Interviewer: A phenylalanine on one of the target's helices sits among several of the binder's side chains. The target is corrinoid adenosyltransferase from an Ignavibacteria bacterium, and the binder is a 94-residue minibinder.

Target sequence: MKIYTKTGDTGTTVLFNGARVPKNSLRVSLYGTVDELNSVLLIALNFNPPQELASDIEKVCEELFTLGADFATPITDDLKKKIVRISESNVTDLEKKIDKYYEVLPKVNTFISTCATQFAAFINNARTICRRAERLAISVDENEKLSEASLKYLNRLSDYLFATMRYANYLADTQEKQVTFK

Starting binder: MSKEKLIEKYEALIELLSRMIKKAKEEGNKLFYIMYRVMRSYAKKQLKSLKESDEDPEFFFFHMLVAFLFMFNFSEKNGITDFVEEFEKILESN

Folding the sequences together gives this model.
């Protein structure tokens, strides 16, 4: 079964349940955008973020495989059992990470650049891709229902990536001050 | 396809990823080391769920296909053909 590399001649792909759809369908575009987002996050990890951020982003990358599969799988009542899908706990875990980062950020935000490091720049790029995926997901949901938890996850992920960028810039600024004493 | 055959495919994939993790570490290829570790963690969770589930195995095979599409696109951009060929053989095996 070669269903993804073979068919430049038809412009079709296979979704779950055996249905063939055009490669340019909104659902195919949605999970392709999630794939792009995941790739950018993996590339960002090459810029040596602090270990806490690296570990948190690696978990997100793993969850993005689940999200991509979830978006590519049409929802029916039979599909909700024990298959691995994005859940409310995945959303809650993002919220906890956001709150953790904001606990250490200065209450007076006088000097934090959007892209102070290469890591933060790629996280900002990922945030723009995430917002595009959210818009695509809304359009897909209008025609074929998507999981509420998956839609909520995308929305919260955009907030998480913003918080991550701020936190990465904060840590880099704090580390620079420590290096001048050493 | 049967649950037992899909379990075999997941086990083969996890073994392949374990070898590629070791190779990437030895070569100092940080990007692929990270990617293979994330992929293996995902595959292990899918295999665990498959073993514990009464769901149609086709759902779990679709998750493997999504992972393959990611790997195919990522690896073509970065020139890793041997892994993609071995993964494709796992997908196609009877």
């Amino acid at each position: 079964m070669k269903i993804y590399t073979k068919t430049g001649d038809t412009g079709t792909t296979v979704l779950f349940n055996g249905a063939r759809v055009p490669k340019n369908s909104l659902r195919v575009s949605l999970y392709g955008t999630v794939d792009e987002l995941n790739s950018v996050l993996l590339i960002a990890l090459n810029f040596n973020p602090p270990q806490e951020l690296a570990s948190d982003i690696e978990k997100v990358c793993e969850e993005l495989f689940t999200l991509g599969a979830d978006f590519a799988t049409p929802i029916t009542d039979d599909l909700k059992k024990k298959i691995v899908r994005i859940s409310e706990s995945n959303v809650t875990d993002l919220e906890k990470k956001i709150d953790k980062y904001y606990e250490v950020l200065p209450k007076v935000n006088t000097f934090i650049s959007t892209c102070a490091t290469q890591f933060a720049a790629f996280i900002n790029n990922a945030r723009t891709i995430c917002r595009r995926a959210e818009r695509l997901a809304i359009s897909v949901d209008e025609n074929e229902k998507l999981s509420e938890a998956s839609l909520k996850y995308l929305n919260r992920l955009s907030d998480y990536l913003f918080a991550t960028m701020r936190y990465a810039n904060y840590l880099a600024d704090t580390q620079e001050k420590q290096v001048t004493f050493k | 396809m049967s649950k037992e055959k899909l379990i075999e495919k997941y086990e083969a994939l996890i073994e392949l990823l374990s070898r590629m993790i070791k190779k990437a570490k030895e070569e100092g290829n940080k990007l692929f080391y990270i990617m293979y570790r994330v992929m293996r963690s995902y595959a292990k969770k899918q295999l665990k769920s498959l073993k514990e589930s009464d769901e149609d195995p086709e759902f779990f095979f679709f998750h493997m296909l999504v992972a393959f599409l990611f790997m195919f696109n990522f690896s073509e951009k970065n020139g890793i053909t041997d892994f993609v060929e071995e993964f494709e053989k796992i997908l196609e095996s009877n």

How do they meet?

Designer: That residue is target Phe65, contacted by Val38, Met39 and Tyr42 from the binder's second helix and Phe70 from its third. Nearby, binder Arg37 and Lys45 form salt bridges with target Glu58 and Glu62, respectively. However plausible, these structures and binding outcomes are computed, not measured.

Interviewer: What happens with V38Y, S41Y, E55Q and V66Y together?

Designer: That design scores far below the start. Binder Val38 originally nestles against target Glu58, Cys61, Glu62 and Phe65, Ser41 hydrogen-bonds to target Glu62, and Val66 rests on target Ala69. Tyrosines may be too bulky there, but no reliable pose emerges, and no single replacement can be blamed.

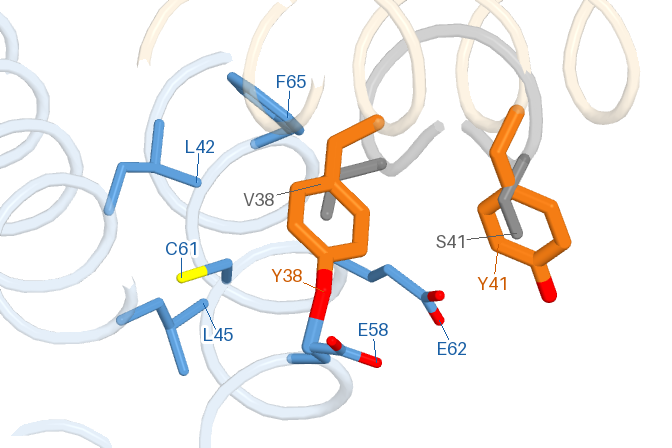
V38Y and S41Y near target Glu58, Glu62 and Phe65, with old side chains gray, new ones orange and target residues blue. Each close-up shows one of several predicted models, with close polar atoms joined by dashes; the description keeps to bonds found in a majority of the models.

Interviewer: And R37D, E58Q and F61A?

Designer: Predicted affinity is much lower. Binder Arg37 loses its salt bridge to target Glu58, and an aspartate could repel that acid. The binder's own positions 58 and 61, in helix 3, make little or no contact either way. The lost bridge is the likeliest cause, though it isn't isolated.

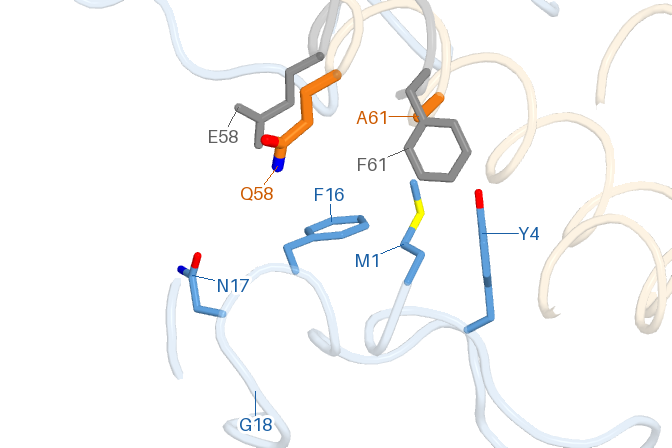
E58Q and F61A near target Met1, Tyr4 and Phe16.

Interviewer: What about E55L, in the loop between helices 2 and 3?

Designer: It is predicted to stabilize the complex, and this becomes the working design. The glutamate only grazes a target loop, whereas leucine settles against that loop's Lys82, Ile83 and Val84. Binder Phe59 also reaches target Val84. Leucine probably suits these nonpolar surfaces, which include the lysine's hydrocarbon stem.

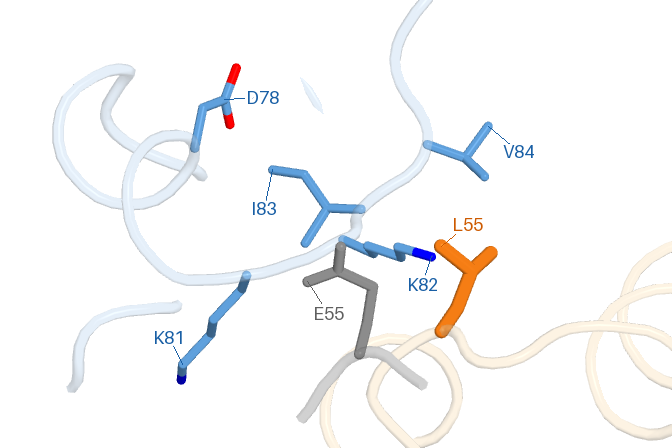
E55L beside target Lys82, Ile83 and Val84.

Interviewer: How do R37I, L65N and L69M fare?

Designer: They score below the working design. Isoleucine at 37 gives up the bridge to target Glu58, and polar asparagine at 65 loses leucine's contact with target Ile3. Binder position 69 stays marginal, brushing target Tyr31 instead of Tyr4. Either of the first two replacements could explain the drop.

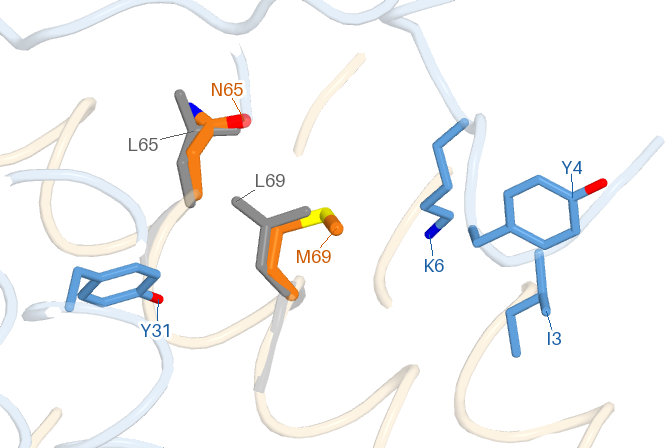
L69M and L65N near target Ile3, Tyr4 and Tyr31.

Interviewer: What does Q46I do, in helix 2?

Designer: It is expected to reduce affinity. Glutamine skims target Thr66, while isoleucine lies against target Val84. Some other contacts appear, but binder Phe59 loses target Ile83 and Val84, and binder Phe62 loses target Ala69. In this setting, the new packing may not repay what it displaces.

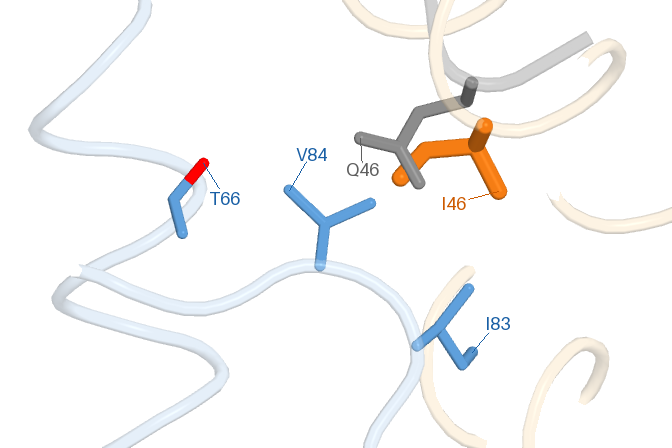
Q46I near target Thr66, Ile83 and Val84.

Interviewer: And K30Q, M35A and M39L, in the same helix?

Designer: Predicted affinity is higher, so all three carry forward. Binder Lys30 has only glancing contact here, whereas Gln30 hydrogen-bonds to target Asn46, including its backbone, and Asn48. An amide can both donate and accept hydrogen bonds, which suits asparagines. Binder Ala35 largely withdraws from target Leu42 as binder Phe74 engages it, and Leu39 keeps the contact with target Phe65. The credit belongs to the group.

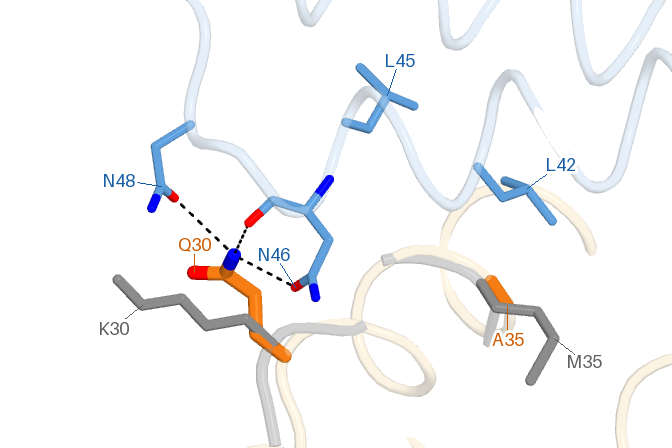
K30Q and M35A near target Leu42, Asn46 and Asn48.

Interviewer: What comes of S41P, Y42F, L55Y and F62L?

Designer: They are predicted to destabilize the complex greatly. Proline removes serine's hydrogen bond to target Glu62 and may distort helix 2. Binder Leu62 keeps target Phe16 but trades Ala69 and Ala72 for Met1. Binder Phe42 and Tyr55 still meet target Phe65 and Lys82, respectively, so I suspect the proline and leucine more.

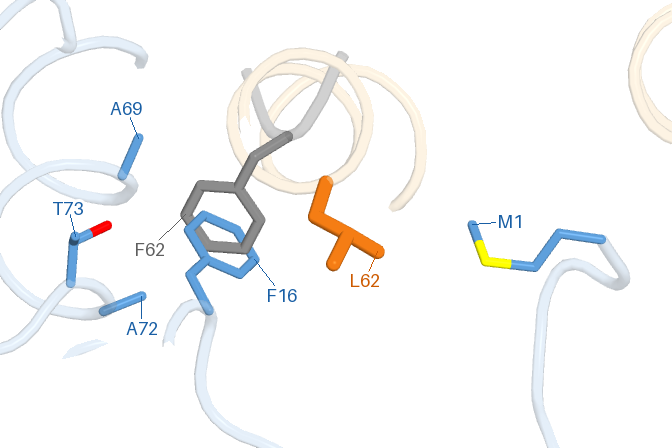
F62L among target Met1, Phe16, Ala69 and Ala72.

Interviewer: What about V38R alone?

Designer: It scores far below the working design, and its placement on the target is unresolved. Valine fits against target Glu58, Cys61 and Glu62. Those acids might seem to invite arginine, but this result and the earlier tyrosine design suggest room only for something compact.

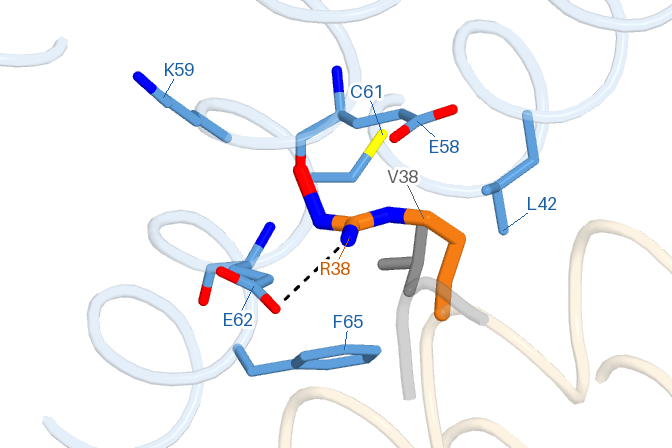
V38R near target Glu58, Cys61 and Glu62.

Interviewer: How does Q46I behave in the current working design?

Designer: Predicted affinity is about unchanged, and glutamine stays. Isoleucine turns a faint contact with target Val84 into real packing, but binder Phe60 loses that same residue, and contacts with target Phe16 and Thr66 go too. It again looks like an exchange, this time roughly even.

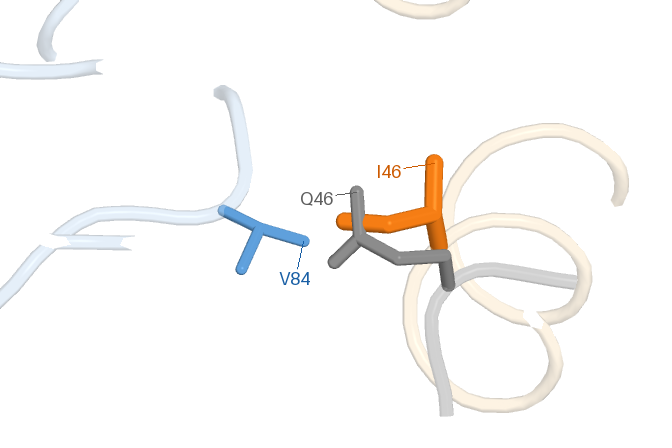
Q46I beside target Val84.

Interviewer: And F61I, L65S and F68D, along helix 3?

Designer: They are expected to reduce affinity sharply. Binder Phe68 covers target Ile3 and Tyr4, while aspartate instead pairs with target Lys6. Binder Ser65 still meets target Ile3, with less nonpolar surface, and position 61 stays peripheral. A new salt bridge apparently cannot make up for the lost hydrophobic cover.

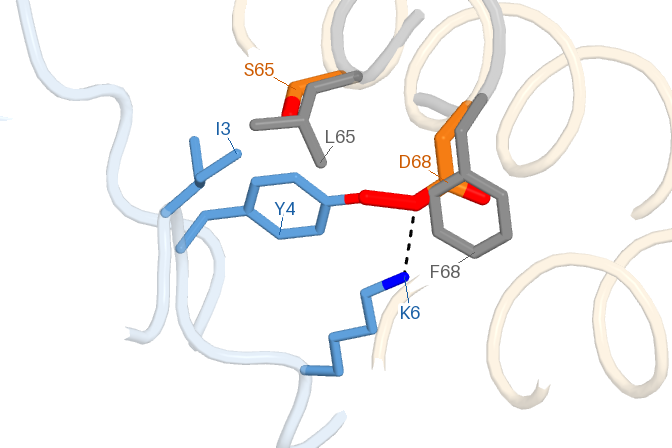
F68D and L65S near target Ile3, Tyr4 and Lys6.

Interviewer: What does E88D do, in helix 4?

Designer: Predicted affinity is lower. Glutamate leans on target Tyr4, but aspartate only brushes target Lys2, Ile3 and Tyr4. The charge is the same, so reach probably matters, although some distant packing is also lost.

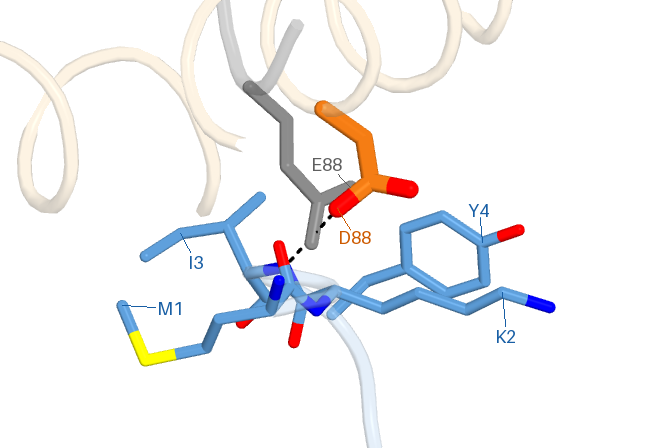
E88D near target Lys2, Ile3 and Tyr4.

Interviewer: And F74I, in helix 3?

Designer: It is predicted to destabilize the complex. The ring spans target Ser39 and Leu42, while isoleucine scarcely reaches Ser39. Binder Gln30 and Leu31 also lose hydrogen bonds to target Asn46, so the ring may help seat the neighboring helix.

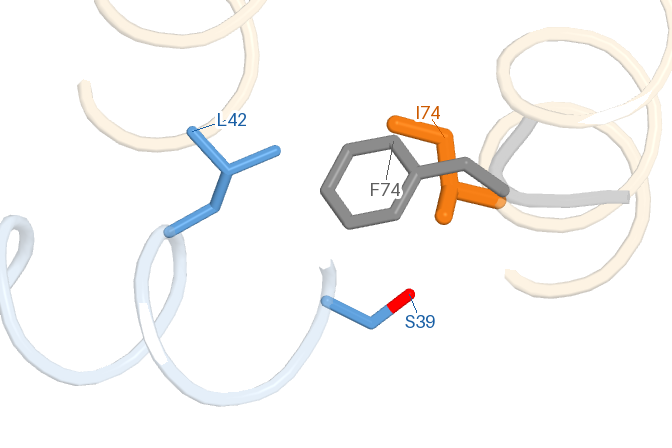
F74I beside target Ser39 and Leu42.

Interviewer: How about Y42R, H63N and L65F?

Designer: The combination scores below the working design. Binder Arg42 keeps target Phe65 and hydrogen-bonds to Thr66, but drops tyrosine's contact with Glu62. Binder His63 lies against target Thr66, Ala69 and Val84, which asparagine mostly relinquishes. Binder Phe65 retains target Ile3. The lost packing may outweigh the new bond.

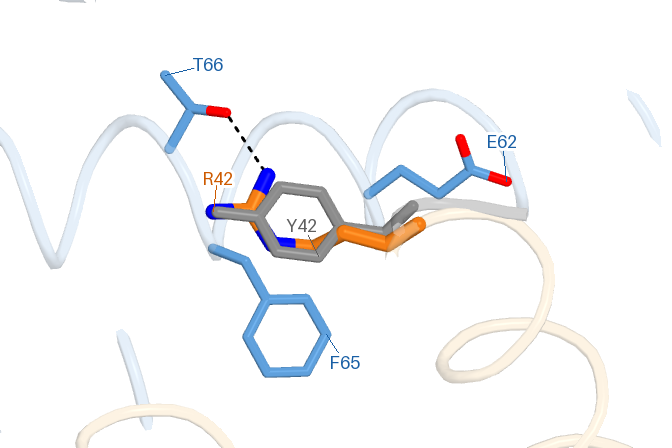
Y42R near target Glu62, Phe65 and Thr66.

Interviewer: What happens with L31N, Y42H, L65Y and F74S?

Designer: Predicted affinity is far lower. Binder Asn31 adds a hydrogen bond to target Asn46 but sheds leucine's packing against target Ile43 and Asn46. Binder Ser74 leaves target Leu42, and binder Gln30 loses its hydrogen bonds. Binder His42 and Tyr65 keep target Phe65 and Ile3, respectively. That points tentatively to the polar replacements at 31 and 74.

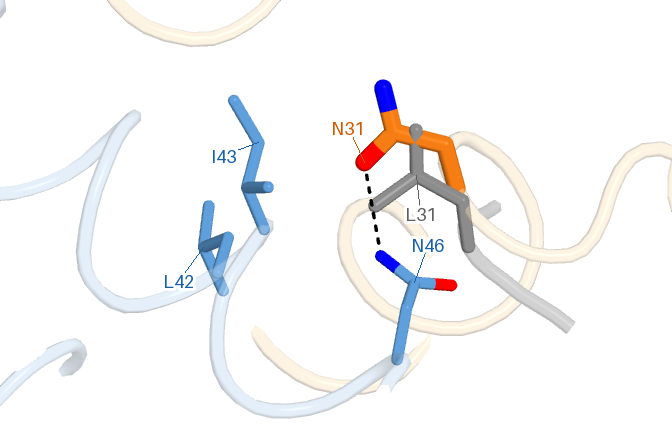
L31N near target Leu42, Ile43 and Asn46.

Interviewer: And S18N, E58D, H63A and V66M?

Designer: They are expected to enhance affinity, and all four join the working design. In helix 3, Met66 keeps valine's contacts with target Tyr31 and Ala69 and extends to Gly68 and Ala72. Flexible methionine plausibly fills the space over those small residues. Binder Asp58 now rests against target Phe16, Ala63 surrenders histidine's contacts, and position 18, in helix 1, stays off the interface. Their individual contributions are unresolved.

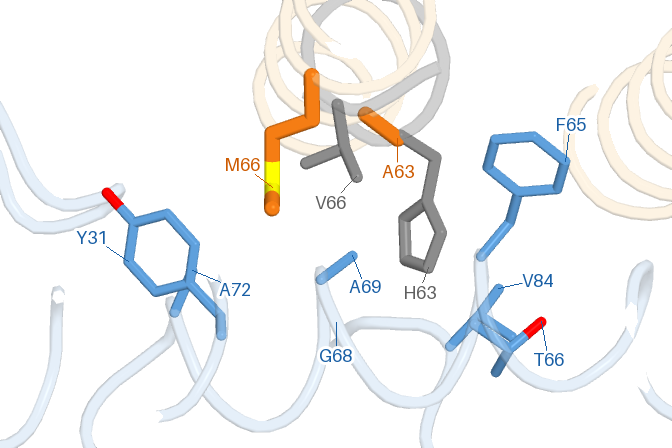
V66M and H63A near target Tyr31, Gly68, Ala69 and Ala72.

Interviewer: What about L31W, F62A and L91I?

Designer: That design scores far below the working design. Binder Trp31 adds contact with target Leu42. However, binder Phe62 touches target Leu15, Phe16 and Ala72, and alanine keeps only Phe16. In helix 4, Ile91 loses leucine's hold on target Ile3. Those losses probably dominate.

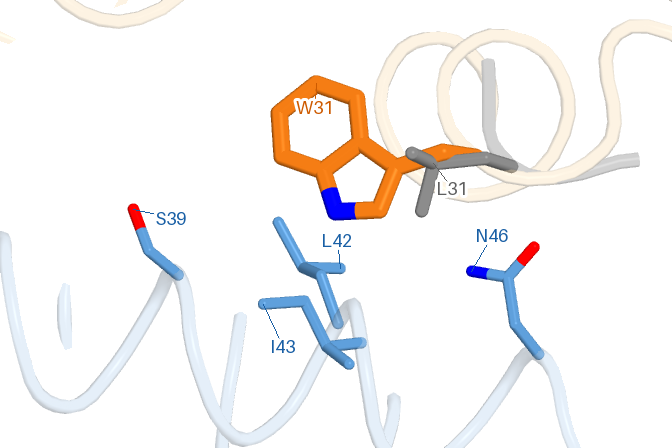
L31W near target Leu42, Ile43 and Asn46.

Interviewer: What does Q30K do?

Designer: It scores about level, and glutamine stays. Lysine keeps a hydrogen bond to target Asn48 but loses those to Asn46. Those bonds seem to add little here, hinting that the earlier gain owes more to M35A or M39L.

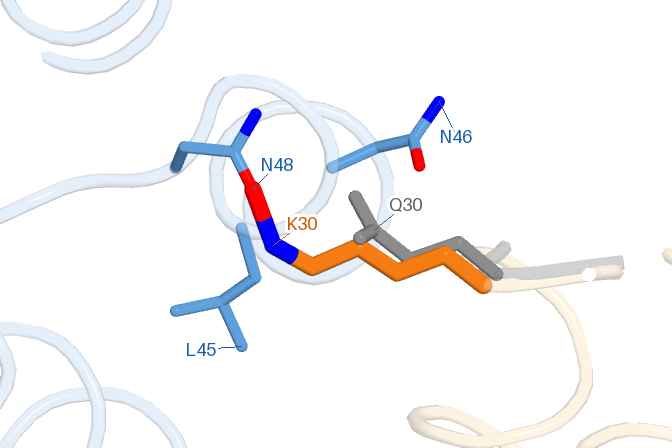
Q30K beside target Asn46 and Asn48.

Interviewer: And D56Y, in the loop before helix 3?

Designer: It is predicted to destabilize the complex severely. The backbone hydrogen bond to target Lys82 survives, but the binder shifts. Although new contacts form, binder Leu55 loses target Ile83, and binder Phe59 loses target Phe16 and Ala69. The local contact doesn't explain this, though aspartate may help shape the loop.

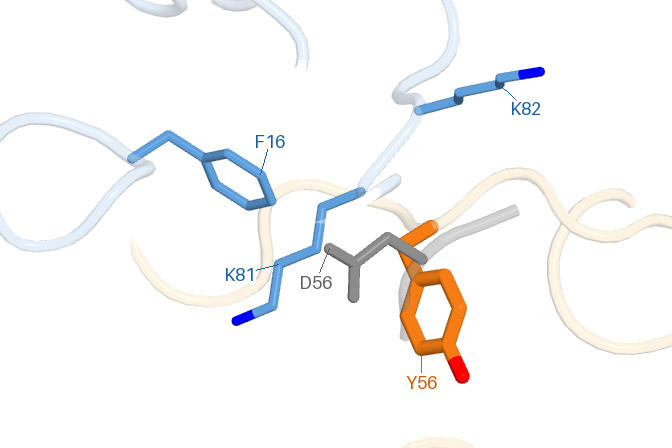
D56Y near target Phe16, Lys81 and Lys82.

Interviewer: Which design comes out best overall?

Designer: The one carrying S18N, K30Q, M35A, M39L, E55L, E58D, H63A and V66M. It scores far above the start, with a confidently predicted interface.

Final binder: MSKEKLIEKYEALIELLNRMIKKAKEEGNQLFYIAYRVLRSYAKKQLKSLKESDLDPDFFFFAMLMAFLFMFNFSEKNGITDFVEEFEKILESN

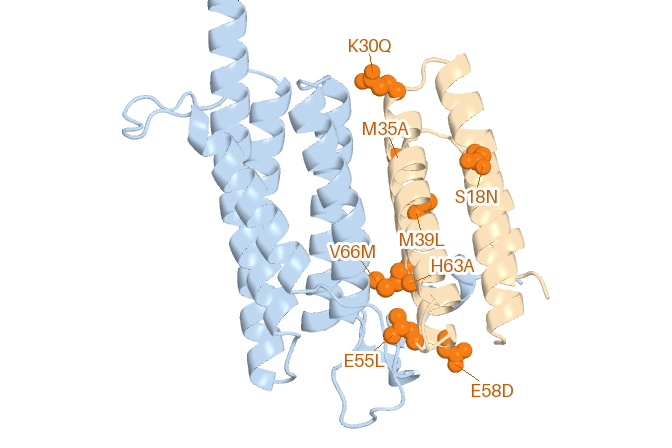
The final complex, with the target pale blue, the binder pale orange and side chains that differ from the start as orange spheres.

Interviewer: So what does this target want from a binder?

Designer: The predictions favor nonpolar side chains sized to their sites. Single replacements support compact valine at binder position 38, leucine at 55 against the target's Lys82 loop, and phenylalanine at 74 over target Leu42. They also favor keeping binder Asp56 and the reach of Glu88.

Grouped replacements suggest, less firmly, keeping binder Leu31, Phe62 and Met66, covering target Ile3 and Tyr4 with binder Leu65, Phe68 and Leu91, and pairing binder Arg37 and Ser41 with target Glu58 and Glu62. Binder Leu39, Tyr42 and Phe70 surround target Phe65 in the model, though Phe70 is never varied.

The predictions disfavor bulk at binder positions 38 and 56, and combinations that put proline in helix 2 or polar residues over hydrophobic patches. An added contact is expected to help only if it is worth more than those it displaces.